# Nanobody mutations against a bacterial plasmid stabilization system protein

The nanobody covered an arginine-rich surface of a bacterial plasmid stabilization system protein, formed by an exposed strand and the helices beside it.

Target sequence: MGERRVRWTETARRDLDAIVNSIAEDSVENALAVLERLRERAESLQVAAGRGRVVPELRGLDVLQYREVIEQPWRIVYRIEADHVLVMAVRDGRRELRSLLLERLVRS

Starting nanobody: QVQLVESGGGLVQAGGSLRLSCAASRRTFRPASMAWFRQAPGKEREFVAKINLGDGSTTYGDSVKGRFTISRDKGKNTVYLQMDSLKPEDTAVYYCAASLLDYISDGPRNFDYWGQGTQVTVSS

Modelled complex:
């Protein structure tokens, strides 16, 4: 079981920007705290990245390479690569995500 | 506020060498990566080199691969760019940049902090 660094896609960066900017409208301090929580949760994937479940919305479509871990209320969606973990999306888990995840991760 | 400060720029003849340094102003600043970009007059800002501050892995732009080396002081937010076999086309303002996360792509939008730049001029 090796250690893999955690890397982020540009799409995942835009997800983070949207989350941080929305919260910062009310509190910059809270926005930065949320960013740090998300960073720490994602960086924990450096080890034991297989612990995240296959994204259920994609598993039903036989798309099995994407996994998720939760930092409530956000879902951190990632893929395990040979030498790193690639974070593909960070989304509010209370929102319907099937169409979005298909468009961004499978069809785009 | 975090500031990145470049140093080591100057005038050098073609074939020569320079070493650039970049330091972050705050000890509590903990970026995932730091990088060098450059911009020549009338051109877009070009990626030069990046180093991951966790594991030391490096990435280079095609135009500098084999001639430039990015390095770091372990445990510090200081990076260096060793530039060897310099050519007139390396003339540019060189910018240090830092990112809080380690992104797969190396576009300038992925970097959150930027230095003011240091001029490198390579004469023929």
């Amino acid at each position: 079981m090796g250690e893999r660094r955690v890397r982020w896609t540009e799409t995942a960066r835009r997800d983070l920007d949207a989350i941080v900017n929305s919260i910062a409208e009310d509190s910059v301090e809270n926005a930065l705290a949320v960013l740090e929580r998300l960073r720490e949760r994602a960086e924990s994937l450096q080890v034991a990245a297989g612990r995240g479940r296959v994204v259920p919305e994609l598993r039903g479509l036989d798309v099995l390479q994407y996994r998720e871990v939760i930092e409530q209320p956000w879902r951190i969606v990632y893929r395990i690569e040979a030498d790193h973990v690639l974070v593909m999306a960070v989304r509010d888990g209370r929102r319907e995500l099937r169409s979005l995840l298909l468009e961004r991760l499978v069809r785009s | 506020q975090v500031q990145l400060v470049e140093s080591g720029g100057g005038l050098v003849q073609a074939g020569g060498s320079l070493r650039l340094s970049c330091a972050a102003s705050r000890r509590t600043f903990r970026p995932a990566s730091m990088a060098w970009f450059r911009q020549a007059p009338g051109k877009e800002r070009e990626f030069v080199a990046k180093i991951n501050l966790g594991d030391g892995s490096t990435t280079y732009g095609d135009s500098v691969k084999g001639r430039f080396t990015i390095s770091r002081d372990k445990g510090k937010n200081t990076v260096y760019l060793q530039m060897d076999s310099l050519k007139p086309e390396d003339t540019a303002v060189y910018y240090c940049a830092a990112s809080l996360l380690d992104y797969i792509s190396d576009g300038p939008r992925n970097f959150d902090y930027w230095g003011q730049g240091t001029q490198v001029t390579v004469s023929s």

At the start, CDR3 residues D102 and I104 made backbone hydrogen bonds with target W8, L101 lay against target W8 and R39, and CDR2 met target R5. Numbering is sequential along each chain and follows no antibody scheme.

Each candidate was compared with the parent, the best design up to that point. All structures and changes in binding came from computation, not measurement.

## S33D

S33D, in CDR1, was predicted to enhance affinity and was carried forward. Neither serine nor aspartate touched the target consistently, although binder D102 gained packing against target R7. Added negative charge may have suited this basic surface, but no direct contact explained the gain.

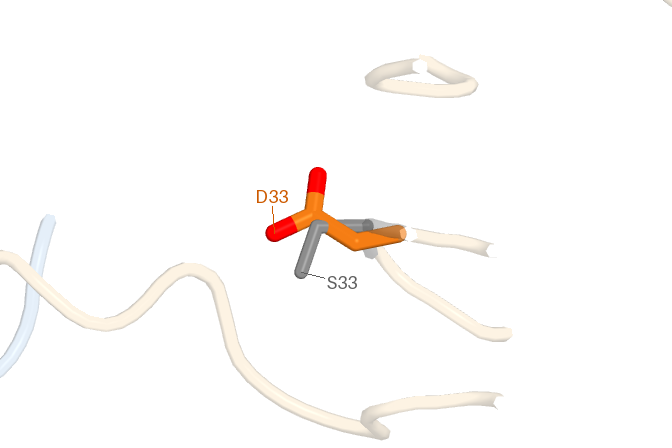
S33D, with the old side chain gray and the new one orange; target residues, blue in close-ups, are too distant to appear here. Only one of the repeated predictions is pictured each time, with dashes for its possible hydrogen bonds; the text counts only contacts that most of the models share.

## Y103I

Placed in the parent, Y103I shifted predicted binding favorably and was kept. This CDR3 residue retained its backbone hydrogen bond to target R7 and its contact with R13, while trading target W8 for E10. Binder L101 and R109 gained contacts with target R13, and binder S105 bonded to target E10, suggesting that the loop had settled more closely.

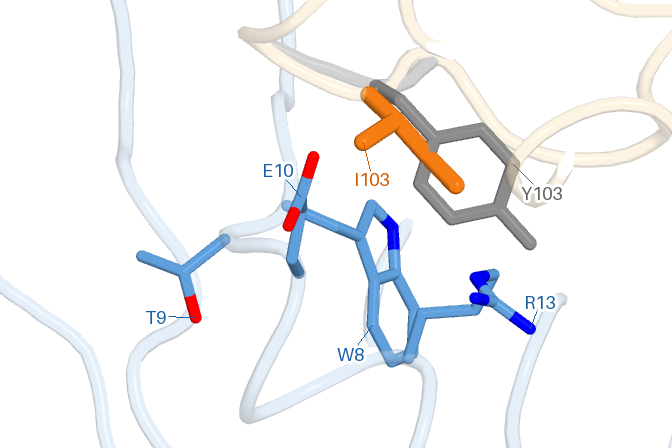
Y103I with target W8, T9, E10 and R13.

## N110L

With N110L, the modelled complex seemed far more loosely bound, and the parent stayed. Both side chains at this CDR3 position only grazed target E10 and R13, so the contacts did not explain the loss. The asparagine may have helped shape the loop.

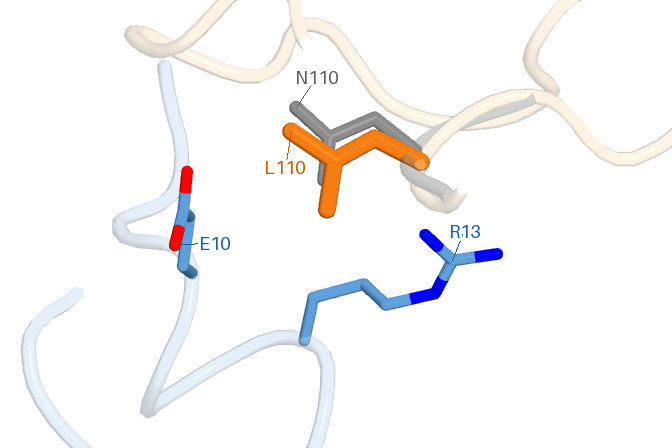
N110L with target E10 and R13.

## D55Y

The D55Y candidate brought no clear predicted gain or loss and was not adopted. In CDR2, a salt bridge to target R5 gave way to tyrosine packing against the same arginine. Aromatic rings can pair well with arginine, so one interaction plausibly compensated for the other.

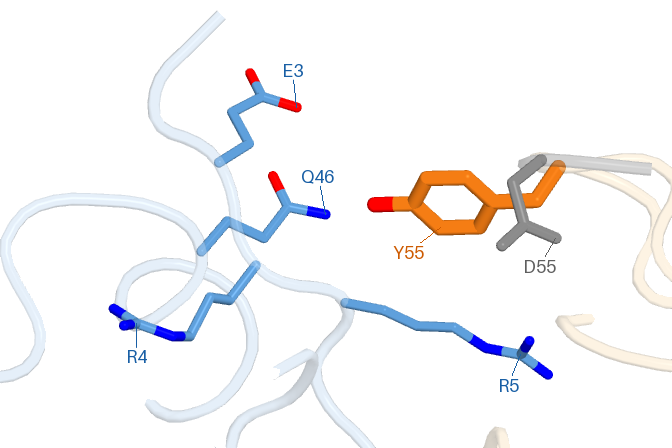
D55Y with target E3, R4, R5 and Q46.

## D102W

Owing to D102W, the complex was predicted to weaken greatly, and the mutation was dropped. In the parent, this CDR3 aspartate formed salt bridges with target R5 and R7 while its backbone paired with target W8. The candidate could not be placed reliably, possibly because a bulky, neutral indole could not replace those charge pairs.

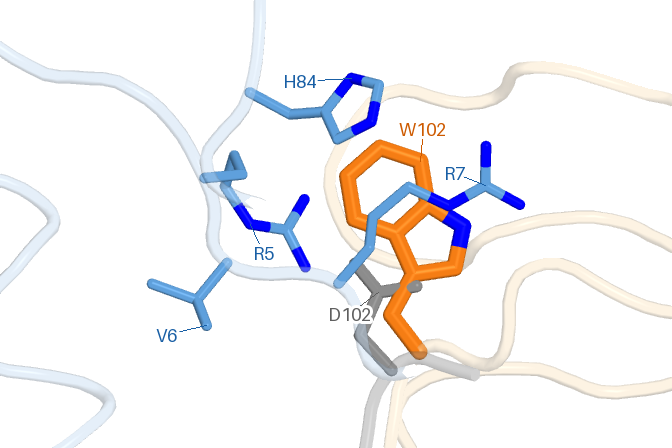
D102W with target R5, V6, R7 and H84.

## I104Y

As for I104Y, the nanobody was predicted to bind more loosely, so isoleucine stayed. Tyrosine preserved the backbone bond to target W8 and the packing against R7, and also reached target H84 and L86. The extra contact did not help, perhaps because the ring fitted awkwardly beside the strand.

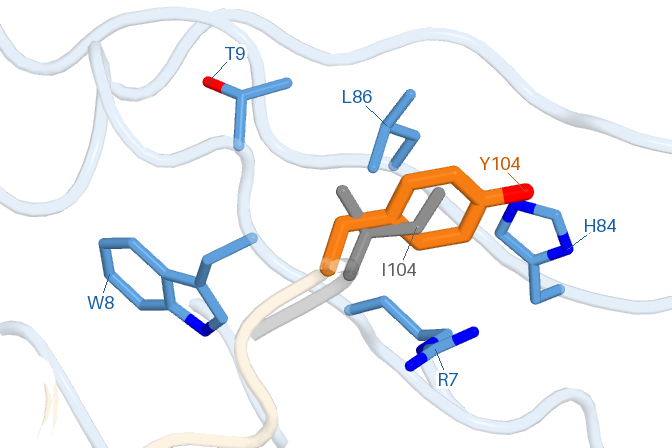
I104Y with target R7, W8, T9, H84 and L86.

## I104E

I104E was computed to be affinity-neutral and was set aside. Glutamate held the backbone bond to target W8 but leaned on target T9 and L86 instead of R7. The position therefore appeared to accept a flexible, charged side chain more readily than an aromatic one.

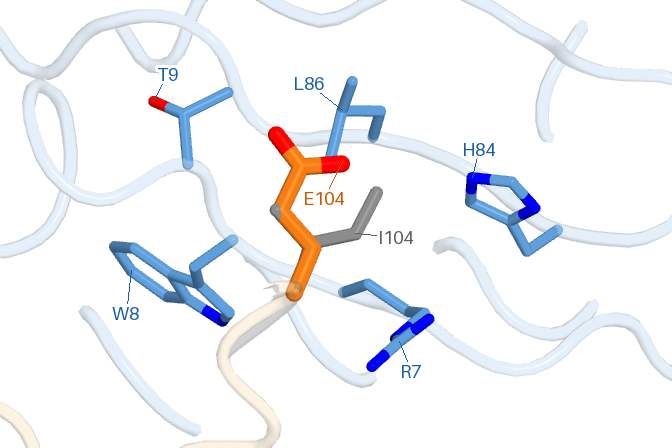
I104E with target R7, W8, T9, H84 and L86.

## D102E

Introduced into the parent, D102E shifted predicted binding sharply for the worse and was rejected. Glutamate kept the salt bridges to target R5 and R7 and the backbone bond to W8, but binder I103 lost its backbone bond to target R7. Charge alone was apparently insufficient, and one extra methylene may have displaced the neighboring backbone.

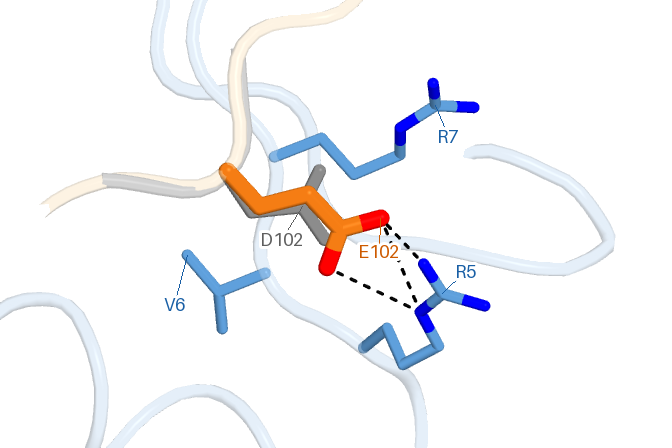
D102E with target R5, V6 and R7.

## N110Q

With N110Q, the modelled complex seemed looser, and asparagine was retained. The faint contacts with target E10 and R13 disappeared, as did the backbone hydrogen bond from binder R109 to target R13. Since both leucine and a longer amide fared worse, asparagine's particular geometry may have mattered.

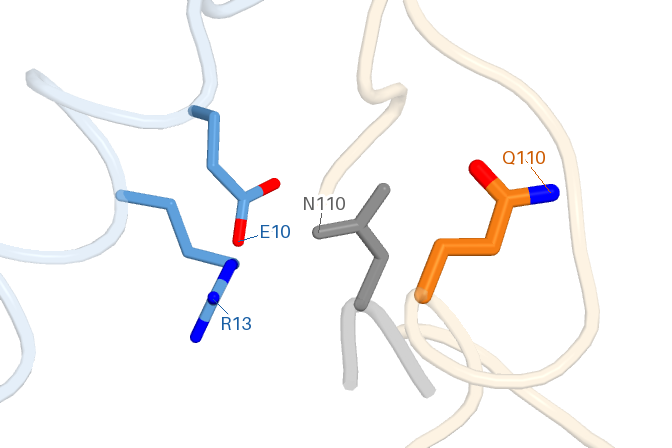
N110Q with target E10 and R13.

## N52D

The N52D candidate was predicted to bind far worse and was dropped. This CDR2 asparagine had rested against target R5, and aspartate formed a salt bridge there instead, which did not explain the loss. One possibility was crowding of negative charge, since binder D55 and D102 already paired with that arginine.

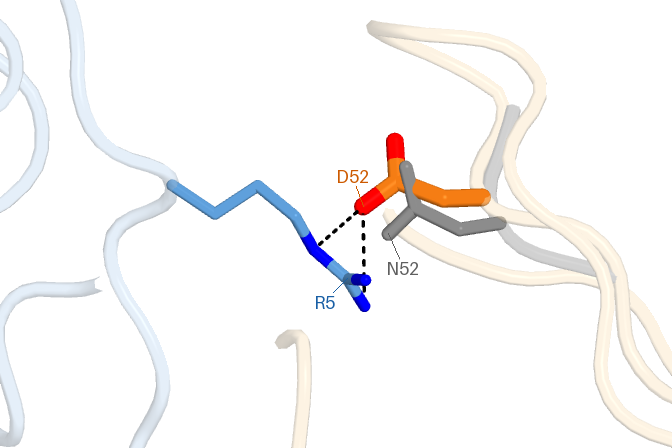
N52D with target R5.

## I103R

I103R weakened the modelled complex and was not kept. Arginine retained the backbone bond to target R7 and gained a salt bridge with target E10, but brought positive charge close to target R13. Binder S105 and R109 also lost their hydrogen bonds to target E10 and R13, respectively. Repulsion and these losses probably outweighed the new bridge.

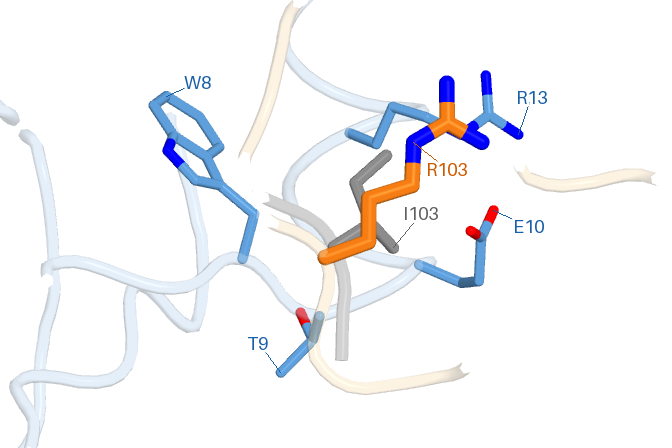
I103R with target W8, T9, E10 and R13.

## D102I

In the case of D102I, predicted binding was far looser, and the parent stood. Isoleucine could not reproduce the aspartate's salt bridges to target R5 and R7, and no dependable binding arrangement emerged. Because isoleucine is much smaller than tryptophan, bulk seemed unlikely to be the only problem here.

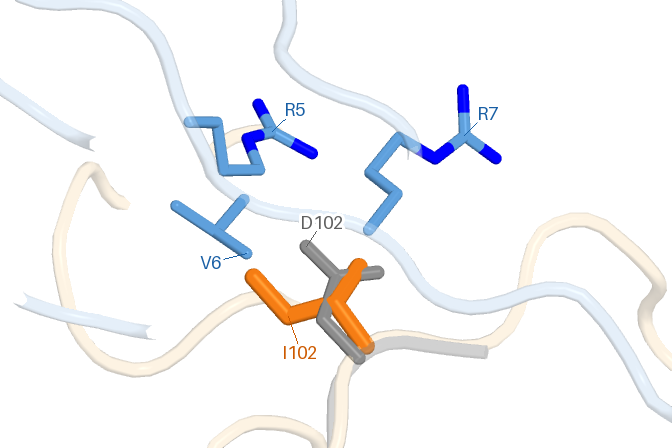
D102I with target R5, V6 and R7.

## L101W

L101W was predicted to be affinity-enhancing and joined the parent. Leucine had touched target W8, R13, L16 and R39; tryptophan kept these and reached target L35. The indole probably filled this partly hydrophobic patch between strand and helices more completely. The gain came even though binder R30 and R109 lost their backbone bonds to target R39 and R13, respectively.

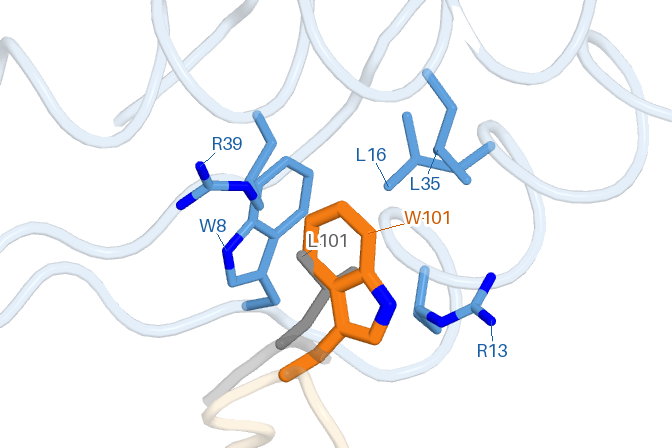
L101W with target W8, R13, L16, L35 and R39.

## L100N

Added to the parent, L100N moved predicted binding in a favorable direction and was carried forward. The CDR3 leucine had made no lasting target contact, whereas the asparagine formed a backbone hydrogen bond to target R39. Because the bond involved the main chain, the benefit may have come from a small adjustment of the loop.

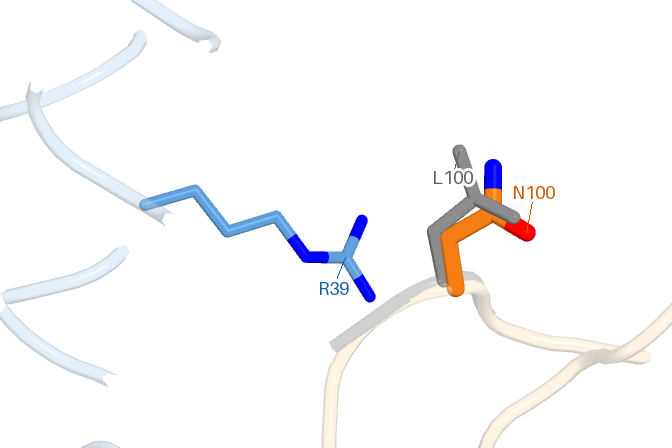
L100N with target R39.

## S105D

With S105D, the modelled complex seemed about as tightly bound, so serine stayed. The CDR3 serine had hydrogen-bonded to target E10; aspartate lay against that residue and bonded to its backbone, but placed like charges together. Binder N110 gained a bond to target E10 while binder I103 lost contact with it. These effects may have cancelled.

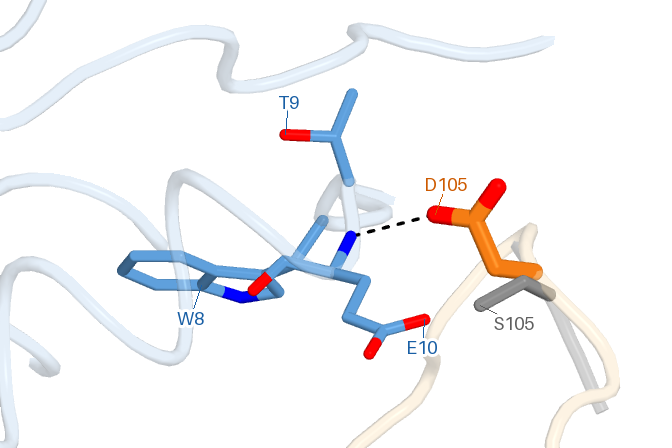
S105D with target W8, T9 and E10.

## I103Y

The I103Y candidate, a return to the starting residue, showed no real predicted gain or loss, and isoleucine remained. Tyrosine gave up packing against target W8, kept target E10 and R13, and added a backbone bond to target R7 and a hydrogen bond to R13. Isoleucine's earlier advantage may have depended on its neighbors, since binder positions 100 and 101 had changed in between.

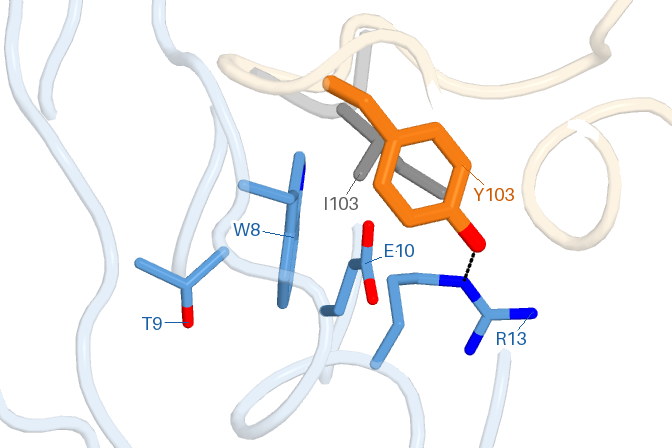
I103Y with target W8, T9, E10 and R13.

## D102M

Owing to D102M, the complex was expected to weaken severely, and the mutation was discarded. Methionine offered no charge for target R5 and R7, and the candidate's placement was uncertain. Alongside the other substitutions here, this suggested a need for both the charge and the short reach of aspartate.

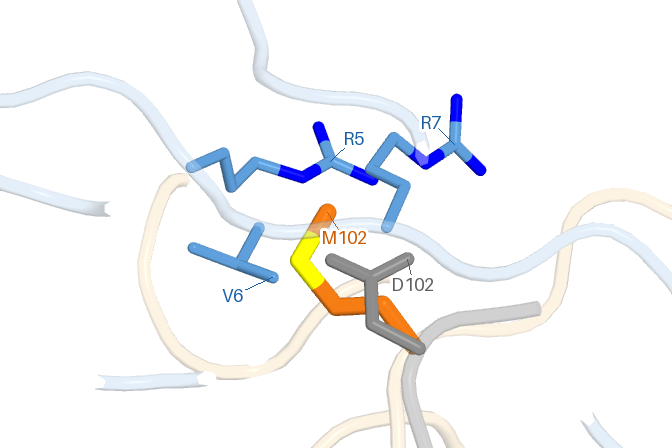
D102M laid onto the parent's pose, with target R5, V6 and R7.

## The final design and what the target favored

The best design combined S33D, L100N, L101W and Y103I. It was predicted to bind far better than the starting nanobody, with a confidently modelled interface.

Final nanobody: QVQLVESGGGLVQAGGSLRLSCAASRRTFRPADMAWFRQAPGKEREFVAKINLGDGSTTYGDSVKGRFTISRDKGKNTVYLQMDSLKPEDTAVYYCAASNWDIISDGPRNFDYWGQGTQVTVSS

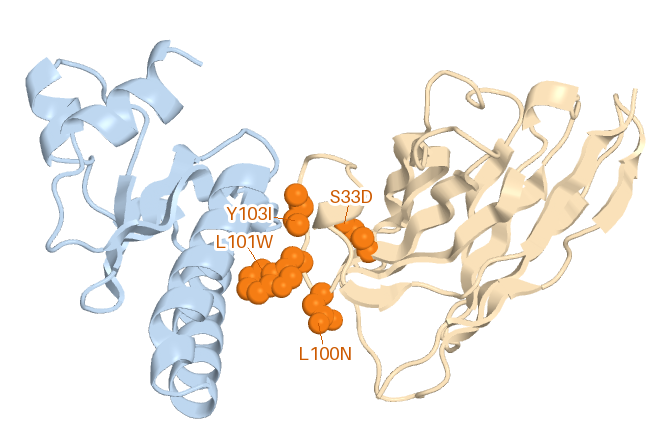
The whole final complex, with the target pale blue, the binder pale orange and side chains that differ from the start as orange spheres.

The predictions favored an interface carried by CDR3, with binder positions 102 and 104 pairing with the backbone of target W8. Aspartate at 102 engaged target R5 and R7, and every replacement tried was far worse, even glutamate. A large aromatic at 101 suited the patch around target W8, L16 and L35. Asparagine at binder position 100 and aspartate at 33 also helped, possibly indirectly.

Other binder positions allowed some choice: isoleucine or tyrosine at 103 in the final loop, isoleucine or glutamate at 104, serine or aspartate at 105, and aspartate or tyrosine at 55. The predictions argued against arginine at 103, tyrosine at 104, leucine or glutamine in place of N110, and aspartate in place of N52. Even on this arginine-rich surface, an added salt bridge did not ensure better predicted binding.